The target is an FeS cluster biogenesis domain-containing protein from Listeriaceae.

Target sequence: MNLTFTPAAIRRIELLRGYLPGRLHLDYSTEGCVCENSGIFRLRLVTEPTSEDIEFTSNLGPILIKKWTAVFLEEALTIDFNPKTTALILKSTGQYYNQNLLFADTAGNFIYPNIT

Starting minibinder sequence: MSEFEVHQKVIAVIESDLSEEEKVARFREIRREIKDDPRLERALERFLKRAAKIYSPKYKRIKERVMQ

Structure prediction before any mutation:
């Protein structure tokens, strides 16, 4: 399994996290207001991997994911950034997994840029 | 049925204590619930292929039996 961050995505991620500590984790969350059976992928900072986490290769080093979540994903993934929508995108060559990939801190709060 | 619902059903079977024969039967039930939706059929096959890499090689054999 391999995850590639585009240069634009890297810049966006570094902007959002700043100096926030933690390792990158690709989460699949079922928390939502409308579709309880529809999960949403997100990026999250975590302080401590669990025994259920595995690592996958990326151009930002090892990224954490839970074993069961990894079953949902294809082997080659890309995280890109759409500057028109200001959204991170999780995709493969065959599909878009999330066109508004949110980023959360270790407490689970979404990280938003300061308004310039 | 959504792709997420298929995924959750697949994970429940994988993590169960069922025998390989019982798991094949359960995955065939899931396939029947898909009702010939080509998108969900491809998703089921992909999940079983991924399970062979992540959980156990036996899921390659199971995938072949289920997707026949």
């Amino acid at each position: 399994m391999n995850l590639t961050f585009t240069p634009a995505a890297i810049r966006r991620i570094e902007l959002l996290r700043g100096y926030l500590p933690g390792r990158l984790h690709l989460d699949y969350s079922t928390e939502g207001c409308v579709c309880e059976n529809s999960g949403i992928f997100r990026l999250r900072l975590v302080t401590e991997p669990t025994s259920e986490d595995i690592e996958f290769t990326s151009n930002l080093g090892p990224i954490l994911i839970k074993k069961w979540t990894a079953v949902f994903l294809e082997e080659a993934l890309t995280i890109d950034f759409n500057p028109k929508t200001t959204a991170l995108i999780l995709k493969s060559t065959g599909q878009y997994y999330n066109q508004n990939l949110l980023f959360a801190d270790t407490a689970g709060n979404f990280i938003y840029p300061n308004i310039t | 049925m959504s792709e997420f619902e298929v995924h959750q059903k697949v994970i429940a079977v994988i993590e169960s204590d069922l025998s390989e024969e019982e798991k094949v039967a359960r995955f065939r039930e899931i396939r029947r619930e898909i009702k010939d939706d080509p998108r969900l059929e491809r998703a089921l096959e992909r999940f079983l292929k991924r399970a062979a890499k992540i959980y156990s090689p036996k899921y390659k054999r199971i995938k072949e039996r289920v997707m026949q």

All structures and binding outcomes here are computer predictions, not measurements.

Round 1 tries R46L on the starting design. R46, in the binder's helix 3, hydrogen bonds to the backbone of target F72. The variant is expected to be a weaker binder, so the starting design remains the incumbent. No reliable bound structure emerges with L46. Leucine's side chain cannot donate a hydrogen bond, and losing that polar link is a plausible cause.

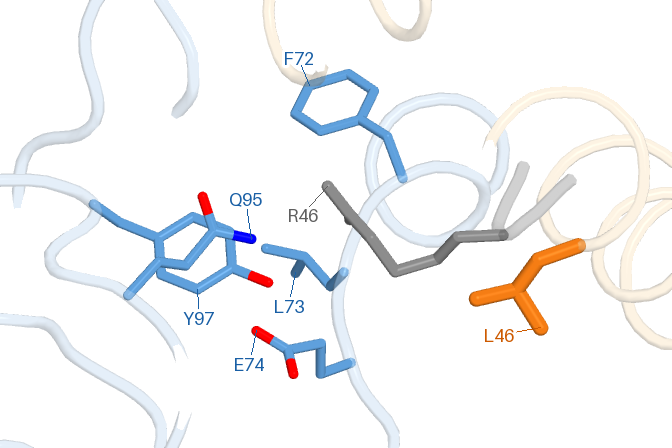
R46L beside target F72, L73 and E74, with the old side chain in gray, the new one in orange and target residues in blue. In every panel, a dashed line is a polar contact in that particular model; a bond that most other predictions lack is treated as absent in the text.

Round 2 makes E3A in helix 1, where the glutamate rests against target F72. This too is expected to be a weaker binder, and E3 stays. The variant cannot be placed on the target with confidence. Alanine may be too short or too nonpolar for this spot, though this mutation alone cannot separate reach, polarity and charge.

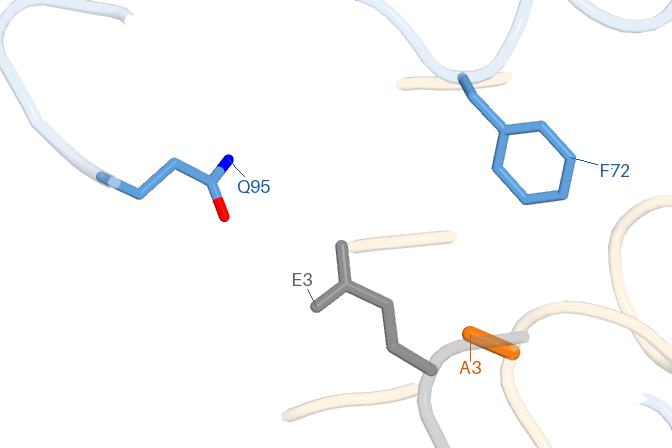
E3A with target F72 and Q95.

Round 3 tests R50F in helix 3. The arginine hydrogen bonds to the backbone of target A70 and L73, lies against V71 and forms a salt bridge with E75. A weaker binder is expected, and the mutation is dropped. Where F50 would sit is uncertain, but a phenyl ring can make none of those polar interactions, and its bulk may fit poorly so near the target's backbone.

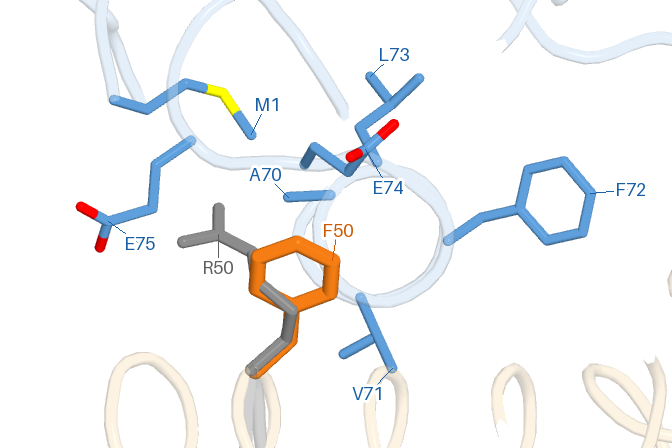
R50F laid onto the incumbent's pose, with target A70, V71, L73 and E75.

Round 4 combines E5D and R50E. E5, in helix 1, touches target N37, while R50 holds the target's backbone at A70 and L73 and pairs with its E75. The double mutant is expected to be a weaker binder than the incumbent and is set aside. Its binding geometry is unresolved. A glutamate at binder position 50 cannot donate hydrogen bonds to backbone carbonyls and may repel target E75, although the shorter D5 could share the blame.

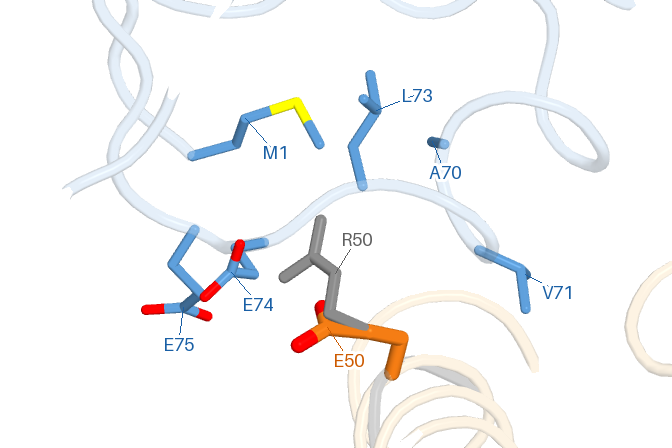
R50E laid onto the incumbent's pose, near target A70, L73, E74 and E75.

Round 5 introduces H7W in helix 1. The histidine sits among target W68, V71 and F72 and hydrogen bonds to the W68 backbone. The result is expected to be a far stronger binder, and it becomes the incumbent. W7 keeps the hydrogen bond and the contacts with target W68 and F72, and now reaches Y28 in place of V71. Nearby, binder F4 loses touch with target S38. The larger indole probably fills this aromatic patch more fully than histidine does, while still offering an NH donor.

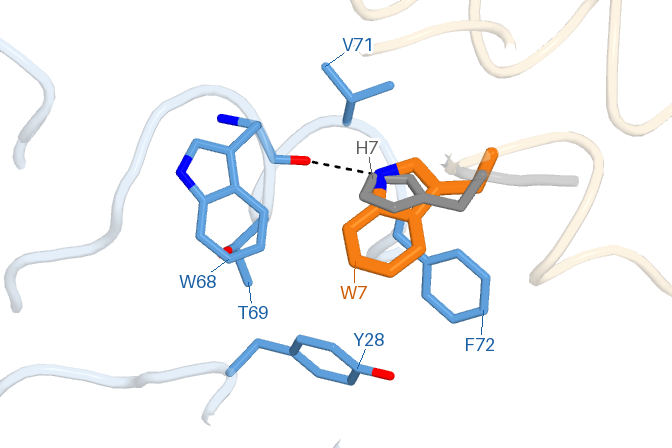
H7W among target Y28, W68, V71 and F72.

Round 6 applies W7Y and F47Y to the new incumbent. W7 meets target Y28, W68 and F72 and bonds to the W68 backbone, and F47, in helix 3, covers target V71 and F72. This variant is expected to be a far weaker binder, so both old residues stay. There is no trustworthy model of its complex. Y7 may fill the aromatic patch less well, and Y47 may push a hydroxyl into a nonpolar contact, but the two effects cannot be told apart.

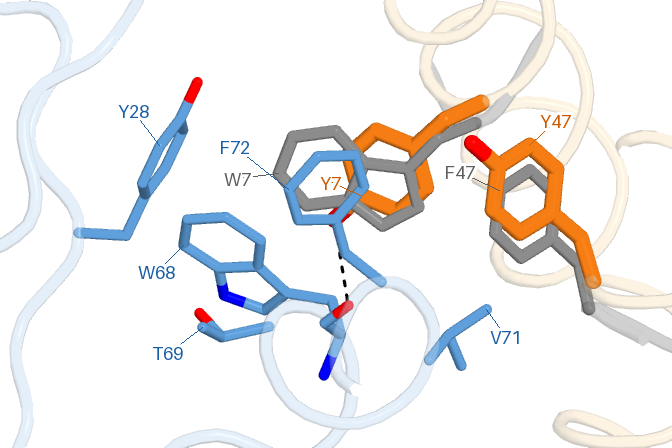
W7Y and F47Y with target Y28, W68, V71 and F72.

Round 7 pairs E3Q with R50N. In the incumbent, E3 only grazes target F72, while R50 still bonds to the backbone of target A70 and L73, touches V71 and forms its salt bridge with E75. Together the mutations are expected to give a stronger binder, and both join W7 in the incumbent.

Q3 lightly brushes target Q95. N50 gives up the salt bridge but hydrogen bonds to the backbone of target V71 and L73 and stays against V71. Elsewhere, binder F4 regains target S38 and binder V10 meets target F72. W7 picks up target F41 while losing both its packing and its hydrogen bond with W68. One reading is that a compact amide satisfies the target's backbone and lets the helices settle differently, though neither mutation can be credited alone.

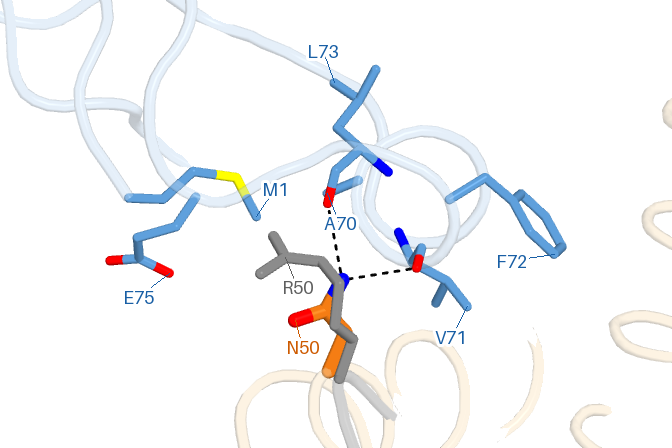
R50N with target A70, V71, L73 and E75.

Round 8 makes A43S and F47M, both in helix 3. A43 has no lasting contact with the target, and F47 lies on target V71 and F72. The expectation is a weaker binder, and the incumbent stands. S43 stays clear of the target, and M47 touches the same residues as F47. Binder Q3 and F4 gain contact with target F72, and Q3 hydrogen bonds to target Q95, but binder F4, W7 and V10 lose target N37, F41 and F72, respectively. The rearranged packing of helix 1 may cost more than it returns, and either mutation could be responsible.

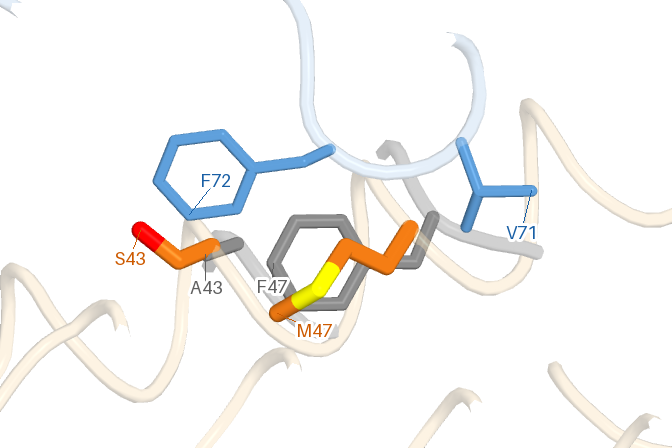
F47M and A43S with target V71 and F72.

Round 9 changes helix 1 with F4D and V10R. F4 spreads across target Y28, T30, N37 and S38, and V10 touches target F72. The variant is expected to be a far weaker binder and is discarded. D4 retains only target S38, while R10 still reaches F72. Losing the broad surface of the phenyl ring is a likely cause, and placing a charge beside target F72 may add to it.

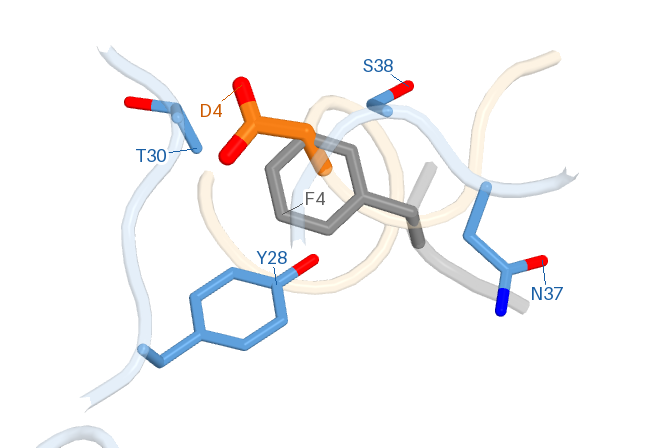
F4D with target Y28, T30, N37 and S38.

Round 10 tries R39F with F47M. R39, in helix 3, makes no persistent contact with the target, whereas F47 sits against target V71 and F72. This design is expected to bind about as well as the incumbent, which is kept. F39 just skims target Q95, and M47 again holds V71 and F72. Binder Q3 gains target F72 and a hydrogen bond to Q95, and W7 recovers its bond to the backbone of target W68. Against that, binder F4 loses target N37, and binder V10 and I11 lose target F72. Methionine thus seems tolerable at position 47 in some settings, so the loss in round 8 cannot simply be assigned to it.

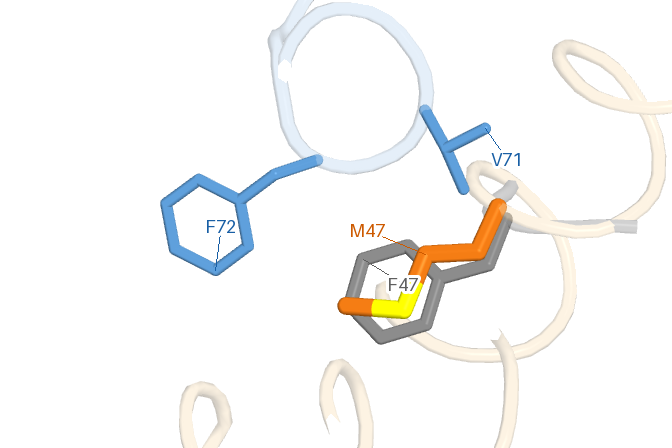
F47M beside target V71 and F72.

Round 11 brings Q8M and A12E into helix 1. Q8 has only a marginal contact with target N37, and A12 has no stable one with the target. Expected binding is essentially unchanged, and neither mutation is carried forward. M8 leans on target W68, E12 remains off the interface, and binder N50 gains a contact with target M1. The added contacts appear to bring little net benefit.

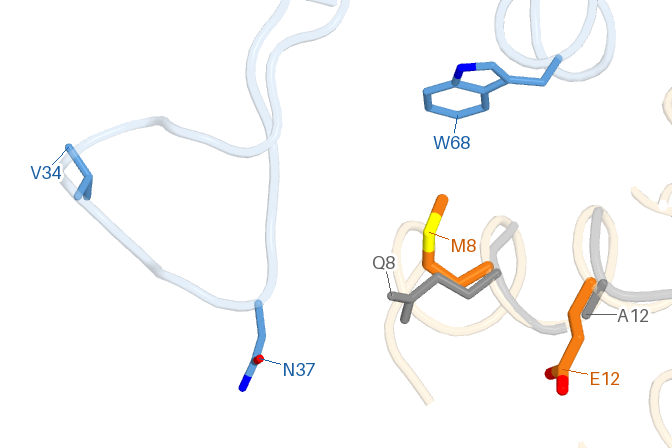
Q8M and A12E with target V34, N37 and W68.

Round 12 tests N50Y, replacing the asparagine that touches target V71 and hydrogen bonds to the backbone of V71 and L73. A far weaker binder is expected, and N50 stays. The tyrosine variant has no dependable bound pose. Taken with R50F, this suggests that an aromatic ring does not suit the site even when it carries a hydroxyl, probably because it cannot present a donor to the backbone as asparagine or arginine can.

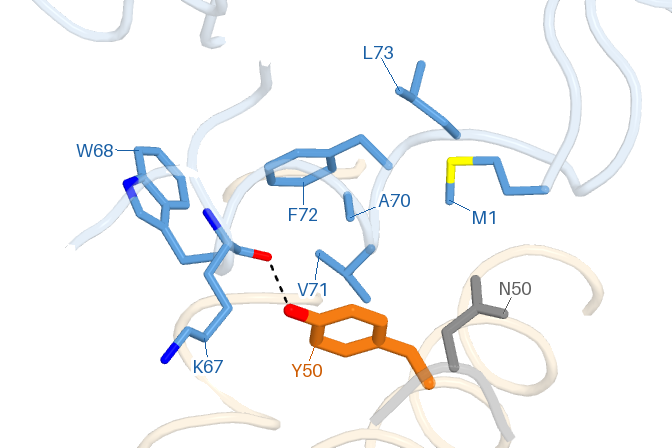
N50Y with target A70, V71, F72 and L73.

Round 13 makes L48I at a helix 3 position that does not steadily engage the target. The variant is expected to be neither a stronger nor a weaker binder, so L48 is retained. I48 also stays off the interface, although binder I14 now touches target V71. Exchanging similar hydrophobic side chains here probably disturbs little.

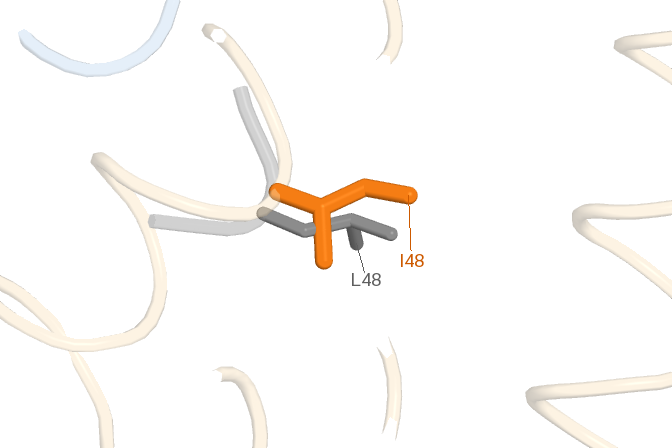
L48I, with no target residue close enough to be drawn.

Round 14 combines F47L and Y55W in helix 3. F47 contacts target V71 and F72, while Y55 lies along target K67 and V71 and hydrogen bonds to the W68 backbone. The pair is expected to make a far weaker binder and is not kept. L47 still touches target V71 and F72, and W55 meets K67, W68 and V71 but lacks the hydrogen bond.

In helix 1, Q3 gains target F72, and W7 returns to its packing and backbone bond with target W68 at the expense of F41. Binder V10 and I11 both lose target F72. Similar shifts in helix 1 come without a net penalty in round 10, so the missing tyrosine hydroxyl or the smaller side chain at 47 may matter more, though neither is tested alone.

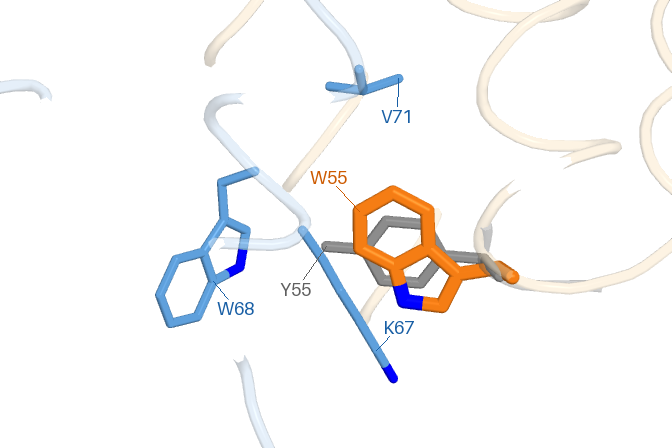
Y55W with target K67, W68 and V71.

Round 15 tries K60L in helix 4, where the lysine has no regular partner on the target. Binding is expected to stay about the same, and the incumbent holds. L60 finds no partner either, which likely explains why removing the charge matters so little.

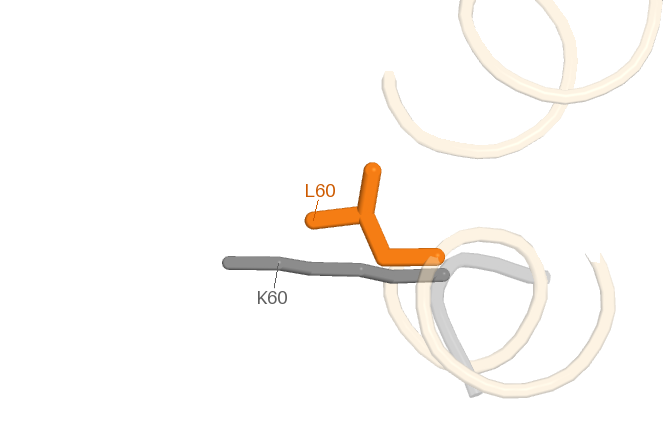
K60L, with no target residue near enough to appear.

Round 16 makes K63A, at another helix 4 lysine without a sustained target contact. The variant is expected to be a comparable binder and is not adopted. A63 is likewise away from the target, so this side chain seems to play little part in the interface.

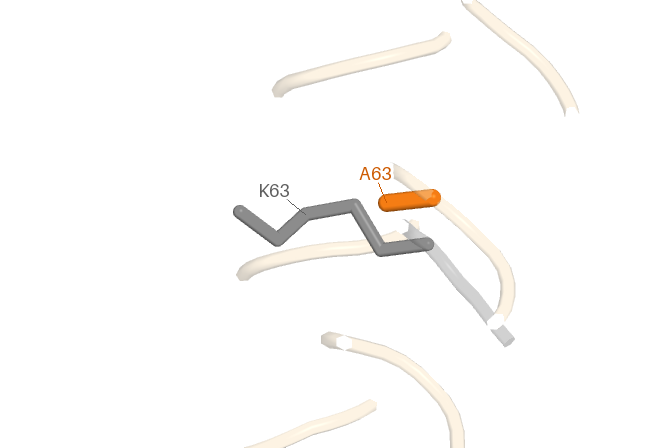
K63A, with no target residue within drawing range.

The best design overall is the incumbent from round 7, carrying E3Q, H7W and R50N. It is expected to be a far stronger binder than the starting design, and its interface is modelled with confidence.

Final sequence: MSQFEVWQKVIAVIESDLSEEEKVARFREIRREIKDDPRLERALERFLKNAAKIYSPKYKRIKERVMQ

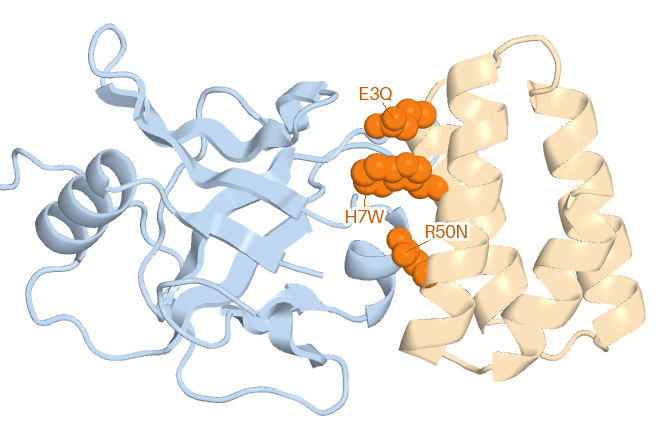
The whole final complex, with the target in pale blue, the binder in pale orange and the side chains changed by E3Q, H7W and R50N as orange spheres.

The predictions favor a binder whose helices 1 and 3 cover the target's nonpolar patch around Y28, F41, W68, V71 and F72. In helix 1, tryptophan at position 7 is the clearest single gain, and it ends up against target Y28, F41 and F72. Beside it, binder F4 supplies a broad ring for target Y28, T30, N37 and S38, and binder V10 and I11 add aliphatic packing on target F72. Position 3 accommodates a longer polar residue, glutamate or glutamine, and fares worse with alanine.

In helix 3, the favored pattern mixes hydrophobic packing with hydrogen bonds to the target's backbone. Binder F47 covers target V71 and F72, and binder I54 rests on target K67, A70, V71 and the target's own I54. Position 50 suits a nonaromatic donor, with asparagine bonding to target V71 and L73 in the best design, while binder Y55 bonds to target W68. Binder R46 and K53 meet the acidic target residues E74 and E75, respectively.

The predictions argue against aromatic rings at binder position 50 and leucine at 46. They also disfavor the pairs E5D with R50E, W7Y with F47Y, A43S with F47M, F4D with V10R, and F47L with Y55W, without showing which member does the harm. The mutations tried at positions 48, 60 and 63, away from the interface, leave predicted binding about where it is.